# Design review: a minibinder for a YbaB/EbfC family protein

The target was a YbaB/EbfC DNA-binding family protein from Amycolatopsis.

Target sequence: MTDPFAEKNAELLRHADDVAEKARRYQEMRAGLATVAVTESSPDGAVTVTVDASGLLTGLRIEDRGAPQPGRQVAATVLATLRRAQSRLPQLAAEVMRSIEDDPAAVDEALAGYRDRFPEPPPADVVTSPAPSPAMNARADNGAWGTRR

Starting binder: SQRRQLLKNAFRVLRKRRRFLSLAAGDDDEDDFGQGGLSDAALAALDEDELEDLFDRQVDYIERRIRRLPEGITIDWARYVLKKALRKARRIVA

Predicted structure:
């Protein structure tokens, strides 16, 4: 028969170690999310945007195609491209978080507000015919931190 | 006493939680609660009833700070983890 105070004390000491490990994982998670970036282009390649994990537009290129387009059409294309880039963020953030956090409930709780801000694209019946290669920035986004085990 | 020792170990957990909470909040270690002296020396000066009362006040303080954390994906993860950790410490001490 185990002394109940000794058992409680041992559990508290293990719990303190668990909390310290979670604080370290917090820092790893921040660092991993800081590497997330999405680059998307419009279908004709005229507009390319880059966003970071906060959804902030960090890069914008607009190609001059020779023939003038109305400014309103260019603006609409930029916004559509931006929304597509932002819609990819939850999947990438989830990949980073799952590489660090084993508890699926903790990951889901963290992502709930993020998914509301950046709704994922509709499911999949178009996924099997993607536009050629917008490489999501493969070297940076490939599995949290850019390195594997 | 055995209860006294349990409470002292529970304060070690609370100190770790406060450090994590400060990382998530982006603030210094300084404690606005006015009881930042959770050192072993400060706790040794308290009797068991005072330790019980201090533990309850520290739990309430940490809960309030968790609720005031801003929104953000890593912050939302930290909030969830800190809440679970606090409930676990309370359960063990009870």
């Amino acid at each position: 028969m185990t002394d109940p105070f000794a058992e409680k004390n041992a559990e508290l000491l293990r719990h303190a170690d668990d909390v310290a490990e979670k604080a370290r994982r917090y820092q790893e998670m921040r660092a991993g999310l800081a590497t997330v970036a999405v680059t998307e282009s419009s279908p004709d390649g005229a507009v390319t945007v880059t966003v970071d994990a906060s959804g902030l537009l960090t890069g914008l290129r607009i190609e001059d195609r020779g023939a003038p387009q109305p400014g309103r059409q260019v603006a609409a294309t930029v916004l559509a491209t931006l929304r597509r880039a932002q819609s990819r963020l939850p999947q990438l953030a989830a990949e980073v978080m799952r590489s660090i956090e084993d508890d699926p409930a903790a990951v889901d709780e963290a992502l709930a507000g993020y998914r509301d801000r950046f709704p994922e694209p509709p499911p999949a019946d178009v996924v099997t015919s993607p536009a050629p290669s917008p490489a999501m920035n493969a070297r940076a986004d490939n599995g949290a931190w850019g390195t594997r085990r | 006493s055995q209860r006294r020792q349990l409470l002292k170990n529970a304060f070690r957990v609370l100190r770790k939680r406060r450090r994590f909470l400060s990382l998530a909040a982006g603030d210094d270690d300084e404690d606005d609660f006015g009881q930042g002296g959770l050192s072993d020396a400060a706790l040794a000066a308290l009797d068991e009833d005072e330790l019980e009362d201090l533990f309850d006040r520290q739990v309430d303080y940490i809960e309030r700070r968790i609720r005031r954390l801003p929104e953000g994906i890593t912050i939302d993860w930290a909030r969830y983890v800190l809440k679970k950790a606090l409930r676990k410490a309370r359960r063990i001490v009870a």

All structures and outcomes here were computed predictions, and none was tested experimentally.

## Binder helix 4 around Trp77

The first candidate made the substitution Asp76Asn in binder helix 4, where the aspartate rested against target Ala110. It ranked level with the starting design, which remained the reference. Asparagine kept that contact, suggesting that the negative charge mattered little here.

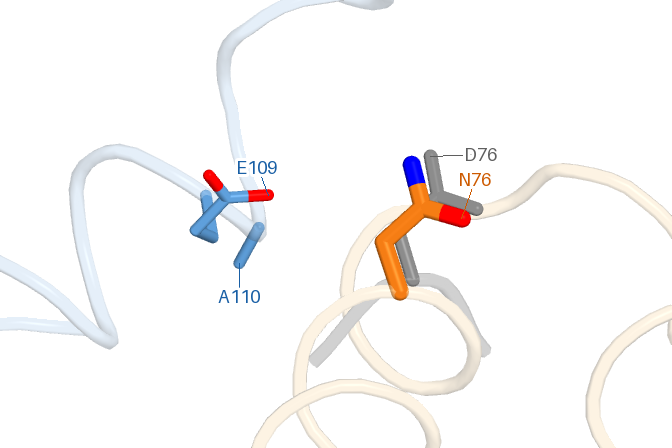
Asp76Asn beside target Glu109 and Ala110, with the old side chain in gray, the new one in orange and target residues in blue. The close-ups each come from a single predicted structure, whose polar contacts are dashed; a bond that most other predictions lack is treated as absent in the text.

Trp77Glu replaced a ring that touched target Lys22, Arg25, Tyr26, Met29, Met97, Glu101 and Ala106 and hydrogen-bonded to Glu101. The predicted effect was strongly negative. No reliable complex emerged, probably because a smaller, charged glutamate could neither cover that surface nor donate the hydrogen bond.

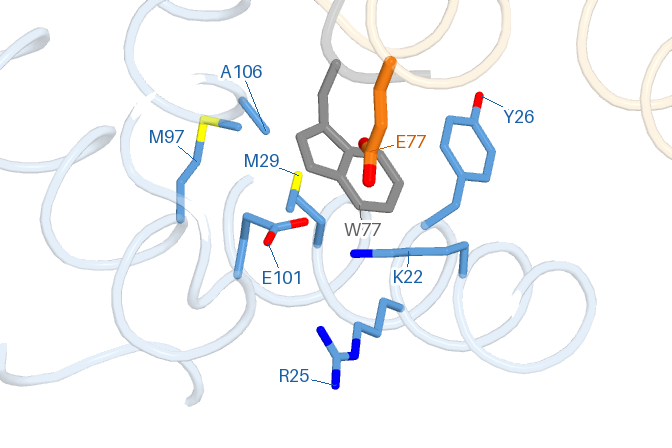
Trp77Glu overlaid on the reference pose, among target Lys22, Arg25, Tyr26, Met29, Met97, Glu101 and Ala106.

## Along the target helix, from Phe5 to Tyr26

Leu6Tyr came with Glu71Leu. Leu6, in binder helix 1, lay against target Phe5, Lys8, Asn9 and Leu12, while Glu71, in a binder loop, grazed target Arg117. The pair ranked far worse. Tyrosine kept the same neighbors, Leu71 made no lasting contact, and binder Arg17 lost its hydrogen bond to target His15. The larger ring may have shifted helix 1, although either substitution could have been responsible.

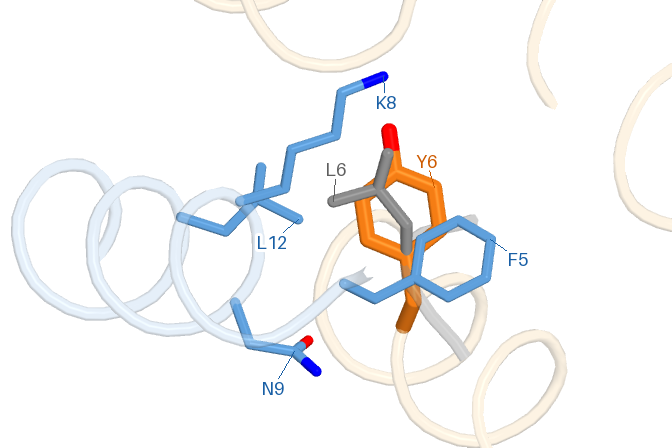
Leu6Tyr against target Phe5, Lys8, Asn9 and Leu12.

Leu6Met changed the same leucine, alongside Arg91Ile at a helix 4 position with no consistent target contact. Together they were predicted to weaken binding greatly, and the binder could not be placed with confidence. Flexible methionine may have fitted less snugly than leucine, but its effect could not be separated from the loss of the arginine.

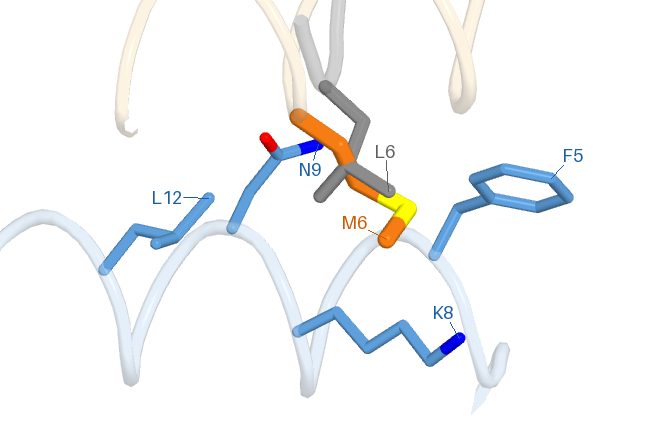
Leu6Met overlaid on the reference pose, with target Phe5, Lys8, Asn9 and Leu12.

Ile75Leu moved the branch point of a helix 4 side chain that touched target Tyr26. The ranking was essentially unchanged, and the substitution was not kept. Leucine also met Tyr26, so either hydrophobic shape seemed adequate.

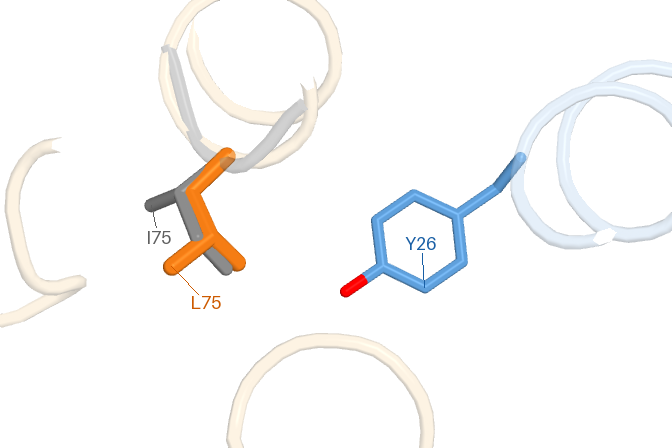
Ile75Leu next to target Tyr26.

Val13Pro in helix 1 was combined with Ala85Leu in helix 4. The valine had contacted target Leu12, His15 and Ala16, and the alanine had made a backbone hydrogen bond with the same histidine. This candidate ranked far worse and gave no dependable pose. Proline, lacking a backbone hydrogen-bond donor, may have disrupted helix 1, or leucine may have crowded target His15.

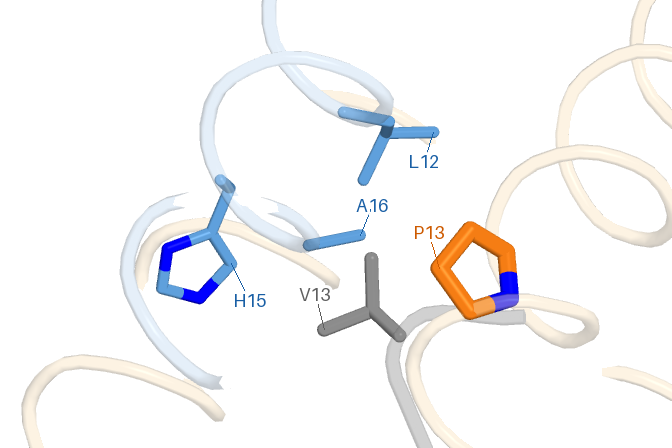
Val13Pro overlaid on the reference pose, with target Leu12, His15 and Ala16.

Near the start of helix 1, Gln2Val replaced a glutamine lying against target Phe5. The predicted effect was negative. Valine still touched Phe5, so the contacts did not explain the decline.

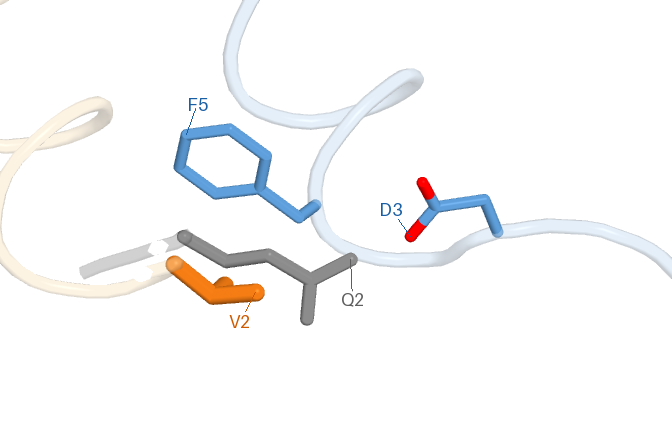
Gln2Val near target Asp3 and Phe5.

## The pocket around binder Ile73 and the face of helix 1

Ile73Glu and Val93Ile altered opposite ends of helix 4. Binder Ile73 sat among target Leu33, Met97, Ala110, Leu111 and Tyr114, whereas Val93 had no stable partner on the target. The candidate ranked worse. Glutamate kept only Tyr114 from that pocket and formed a salt bridge with target Arg117, while Ile93 reached target Leu12. The lost hydrophobic packing probably outweighed these gains, though neither substitution was tested alone.

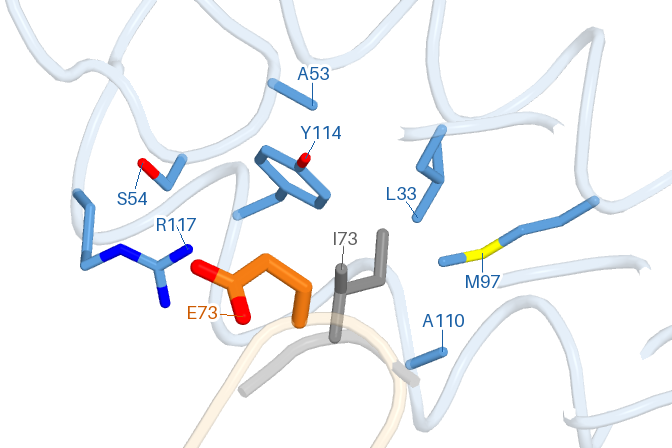
Ile73Glu with target Leu33, Ala53, Ser54, Met97, Ala110, Tyr114 and Arg117.

Arg12His changed a helix 1 residue that only brushed target Leu13. Its predicted effect was neutral, and the reference stood. Histidine made similarly faint contact with target Ala16, consistent with a position at the rim of the interface.

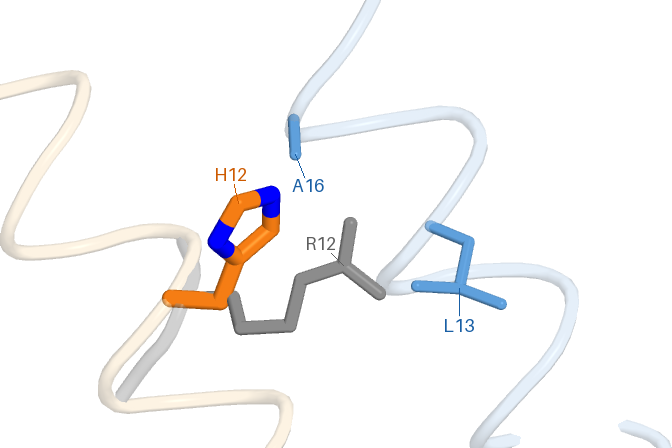
Arg12His near target Leu13 and Ala16.

Phe20Tyr added a hydroxyl to a helix 1 ring lying against target Lys22, Ala23 and Tyr26, while Ile73Leu reshaped the side chain in the hydrophobic pocket. The combination was predicted to weaken binding. Tyrosine retained only target Ala23, and leucine no longer reached target Met97. Both conservative changes thus thinned the packing, and either might account for the result.

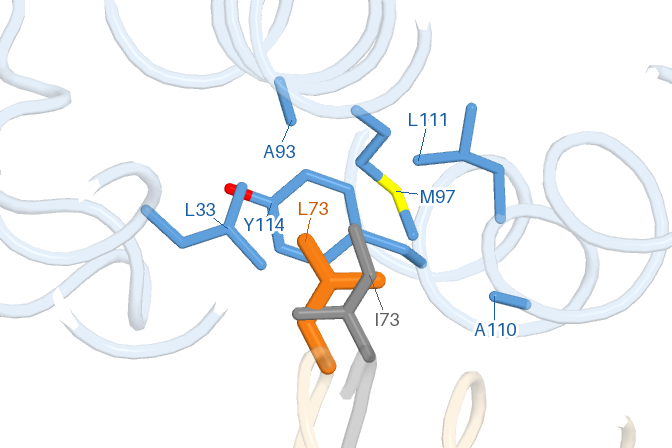
Ile73Leu among target Leu33, Ala93, Met97, Ala110, Leu111 and Tyr114.

Leu6Ser shortened the side chain facing target Phe5, Lys8, Asn9 and Leu12, and Lys84Phe replaced a helix 4 lysine salt-bridged to target Asp103. The predicted effect was large and negative. With no trustworthy pose, the cause was uncertain: serine offers little hydrophobic surface, and phenylalanine cannot form the ion pair.

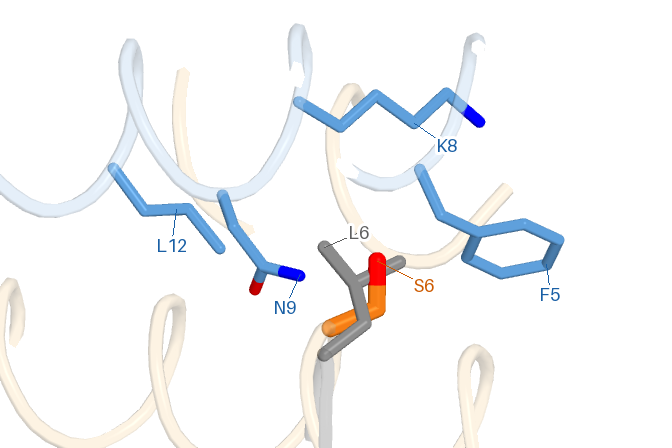
Leu6Ser overlaid on the reference pose, beside target Phe5, Lys8, Asn9 and Leu12.

Lys16Ala trimmed a long, charged side chain in binder helix 1 that had rested on the target's Ala16. It ranked better and became the reference. The new alanine met target Val19 and binder Asn9 gained contact with target Leu13, although binder Arg17 lost its hydrogen bond to target His15. A small, helix-favoring residue plausibly let the two helices settle together more comfortably.

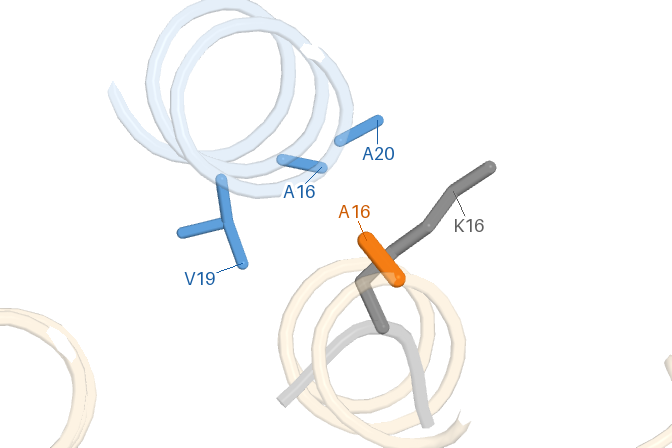
Lys16Ala facing target Ala16, Val19 and Ala20.

On that reference, Gln5His was paired with Leu6Tyr in helix 1. The glutamine had skimmed target Asn9, next to the leucine's site on target Phe5, Lys8, Asn9 and Leu12. The candidate ranked far worse. Histidine remained peripheral, tyrosine lost Phe5, and helix 4 gave up contacts with target Lys8, Glu11 and Leu33. Tyrosine had now fared badly alongside different substitutions, which implicated its bulk without proving the point.

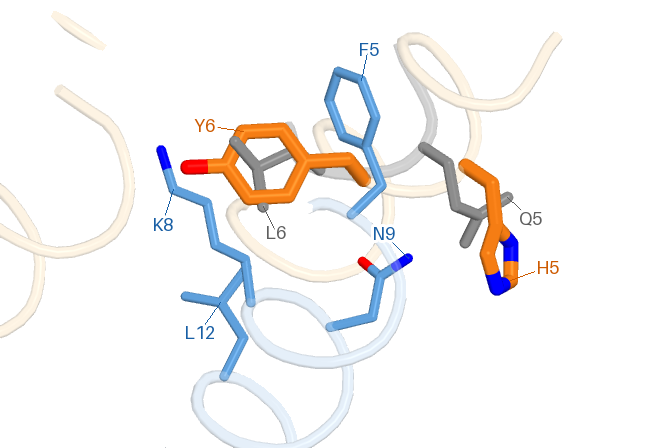
Leu6Tyr and Gln5His with target Phe5, Lys8, Asn9 and Leu12.

Ala16Val enlarged the binder alanine that touched target Val19. It was predicted to weaken binding. Valine reached both target Val19 and Ala20, but binder Asn9 lost its contact with target Leu13. Since lysine and valine both ranked below alanine, larger side chains here may have held the helices apart.

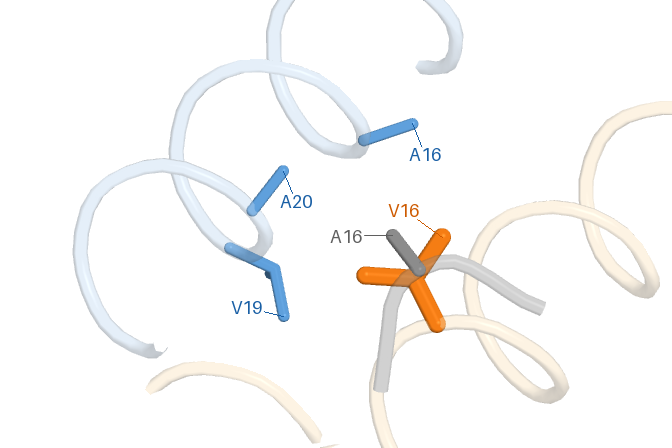
Ala16Val facing target Ala16, Val19 and Ala20.

## Around target His15, Val19 and Ala110

Arg17Lys in helix 1 was combined with Asp76Asn; the old residues touched target Val19 and Ala110, respectively. The predicted effect was positive, and both substitutions joined Lys16Ala in the reference. Each new residue kept its predecessor's contact, while binder Lys84 lost its salt bridge to target Asp103, so the contacts did not account for the gain. Asp76Asn alone had been neutral, hinting at a role for the lysine or the combination, but that test used a different reference.

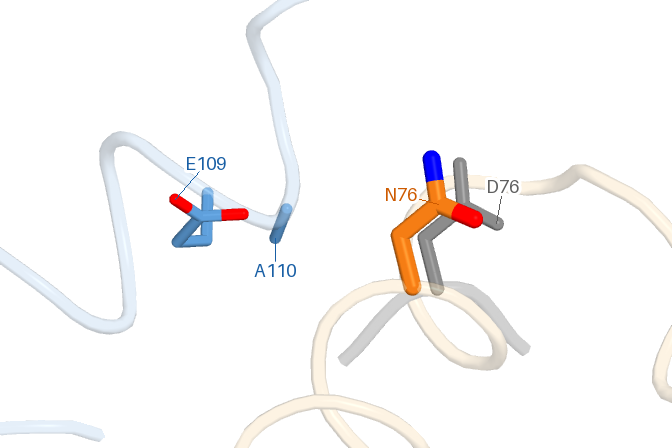
Asp76Asn beside target Glu109 and Ala110.

Ala89Pro put a proline late in helix 4, where alanine had lightly touched target His15. It ranked about the same and was not carried forward. Proline sat more fully against His15, and the salt bridge from binder Lys84 to target Asp103 returned. These gains may have offset the usual cost of proline in a helix.

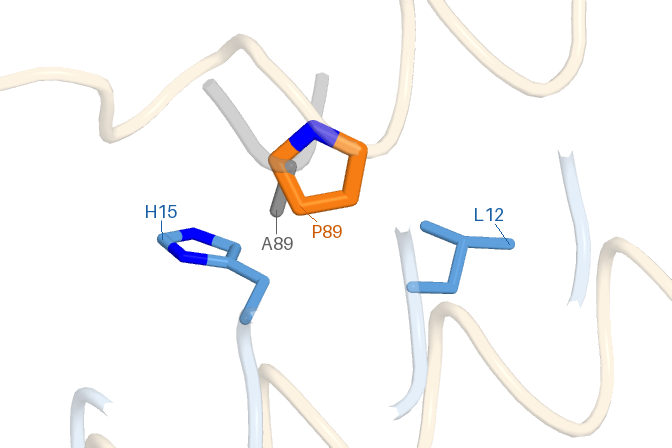
Ala89Pro near target Leu12 and His15.

## The whole interface

The best design carried Lys16Ala, Arg17Lys and Asp76Asn. It ranked far better than the start, with a confidently predicted interface.

Final binder: SQRRQLLKNAFRVLRAKRRFLSLAAGDDDEDDFGQGGLSDAALAALDEDELEDLFDRQVDYIERRIRRLPEGITINWARYVLKKALRKARRIVA

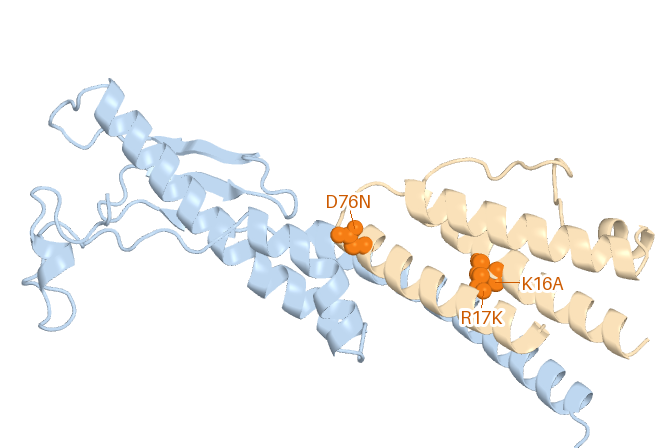
The final complex, with the target in pale blue, the binder in pale orange and the side chains changed by Lys16Ala, Arg17Lys and Asp76Asn as orange spheres.

The predictions favored a binder that laid hydrophobic side chains along the target helix from Phe5 to Tyr26: leucine at binder position 6, valine at 13 and phenylalanine at 20. Position 16, opposite target Val19, did best with a small alanine, and position 2 preferred glutamine to valine. In helix 4, they favored a large aromatic hydrogen-bond donor, Trp77, against target Tyr26, Met97 and Glu101, with Ile73 filling the neighboring hydrophobic pocket. Binder Lys17 and Asn76 were favored as a pair, while positions 12, 75 and 89 tolerated the changes tried.

The predictions argued against glutamate at binder positions 73 and 77, extra bulk at 16, proline at 13 and replacing Leu6. The evidence at positions 6, 13, 20 and 73 came only from paired substitutions, so those preferences were less certain than the ones at 16 and 77.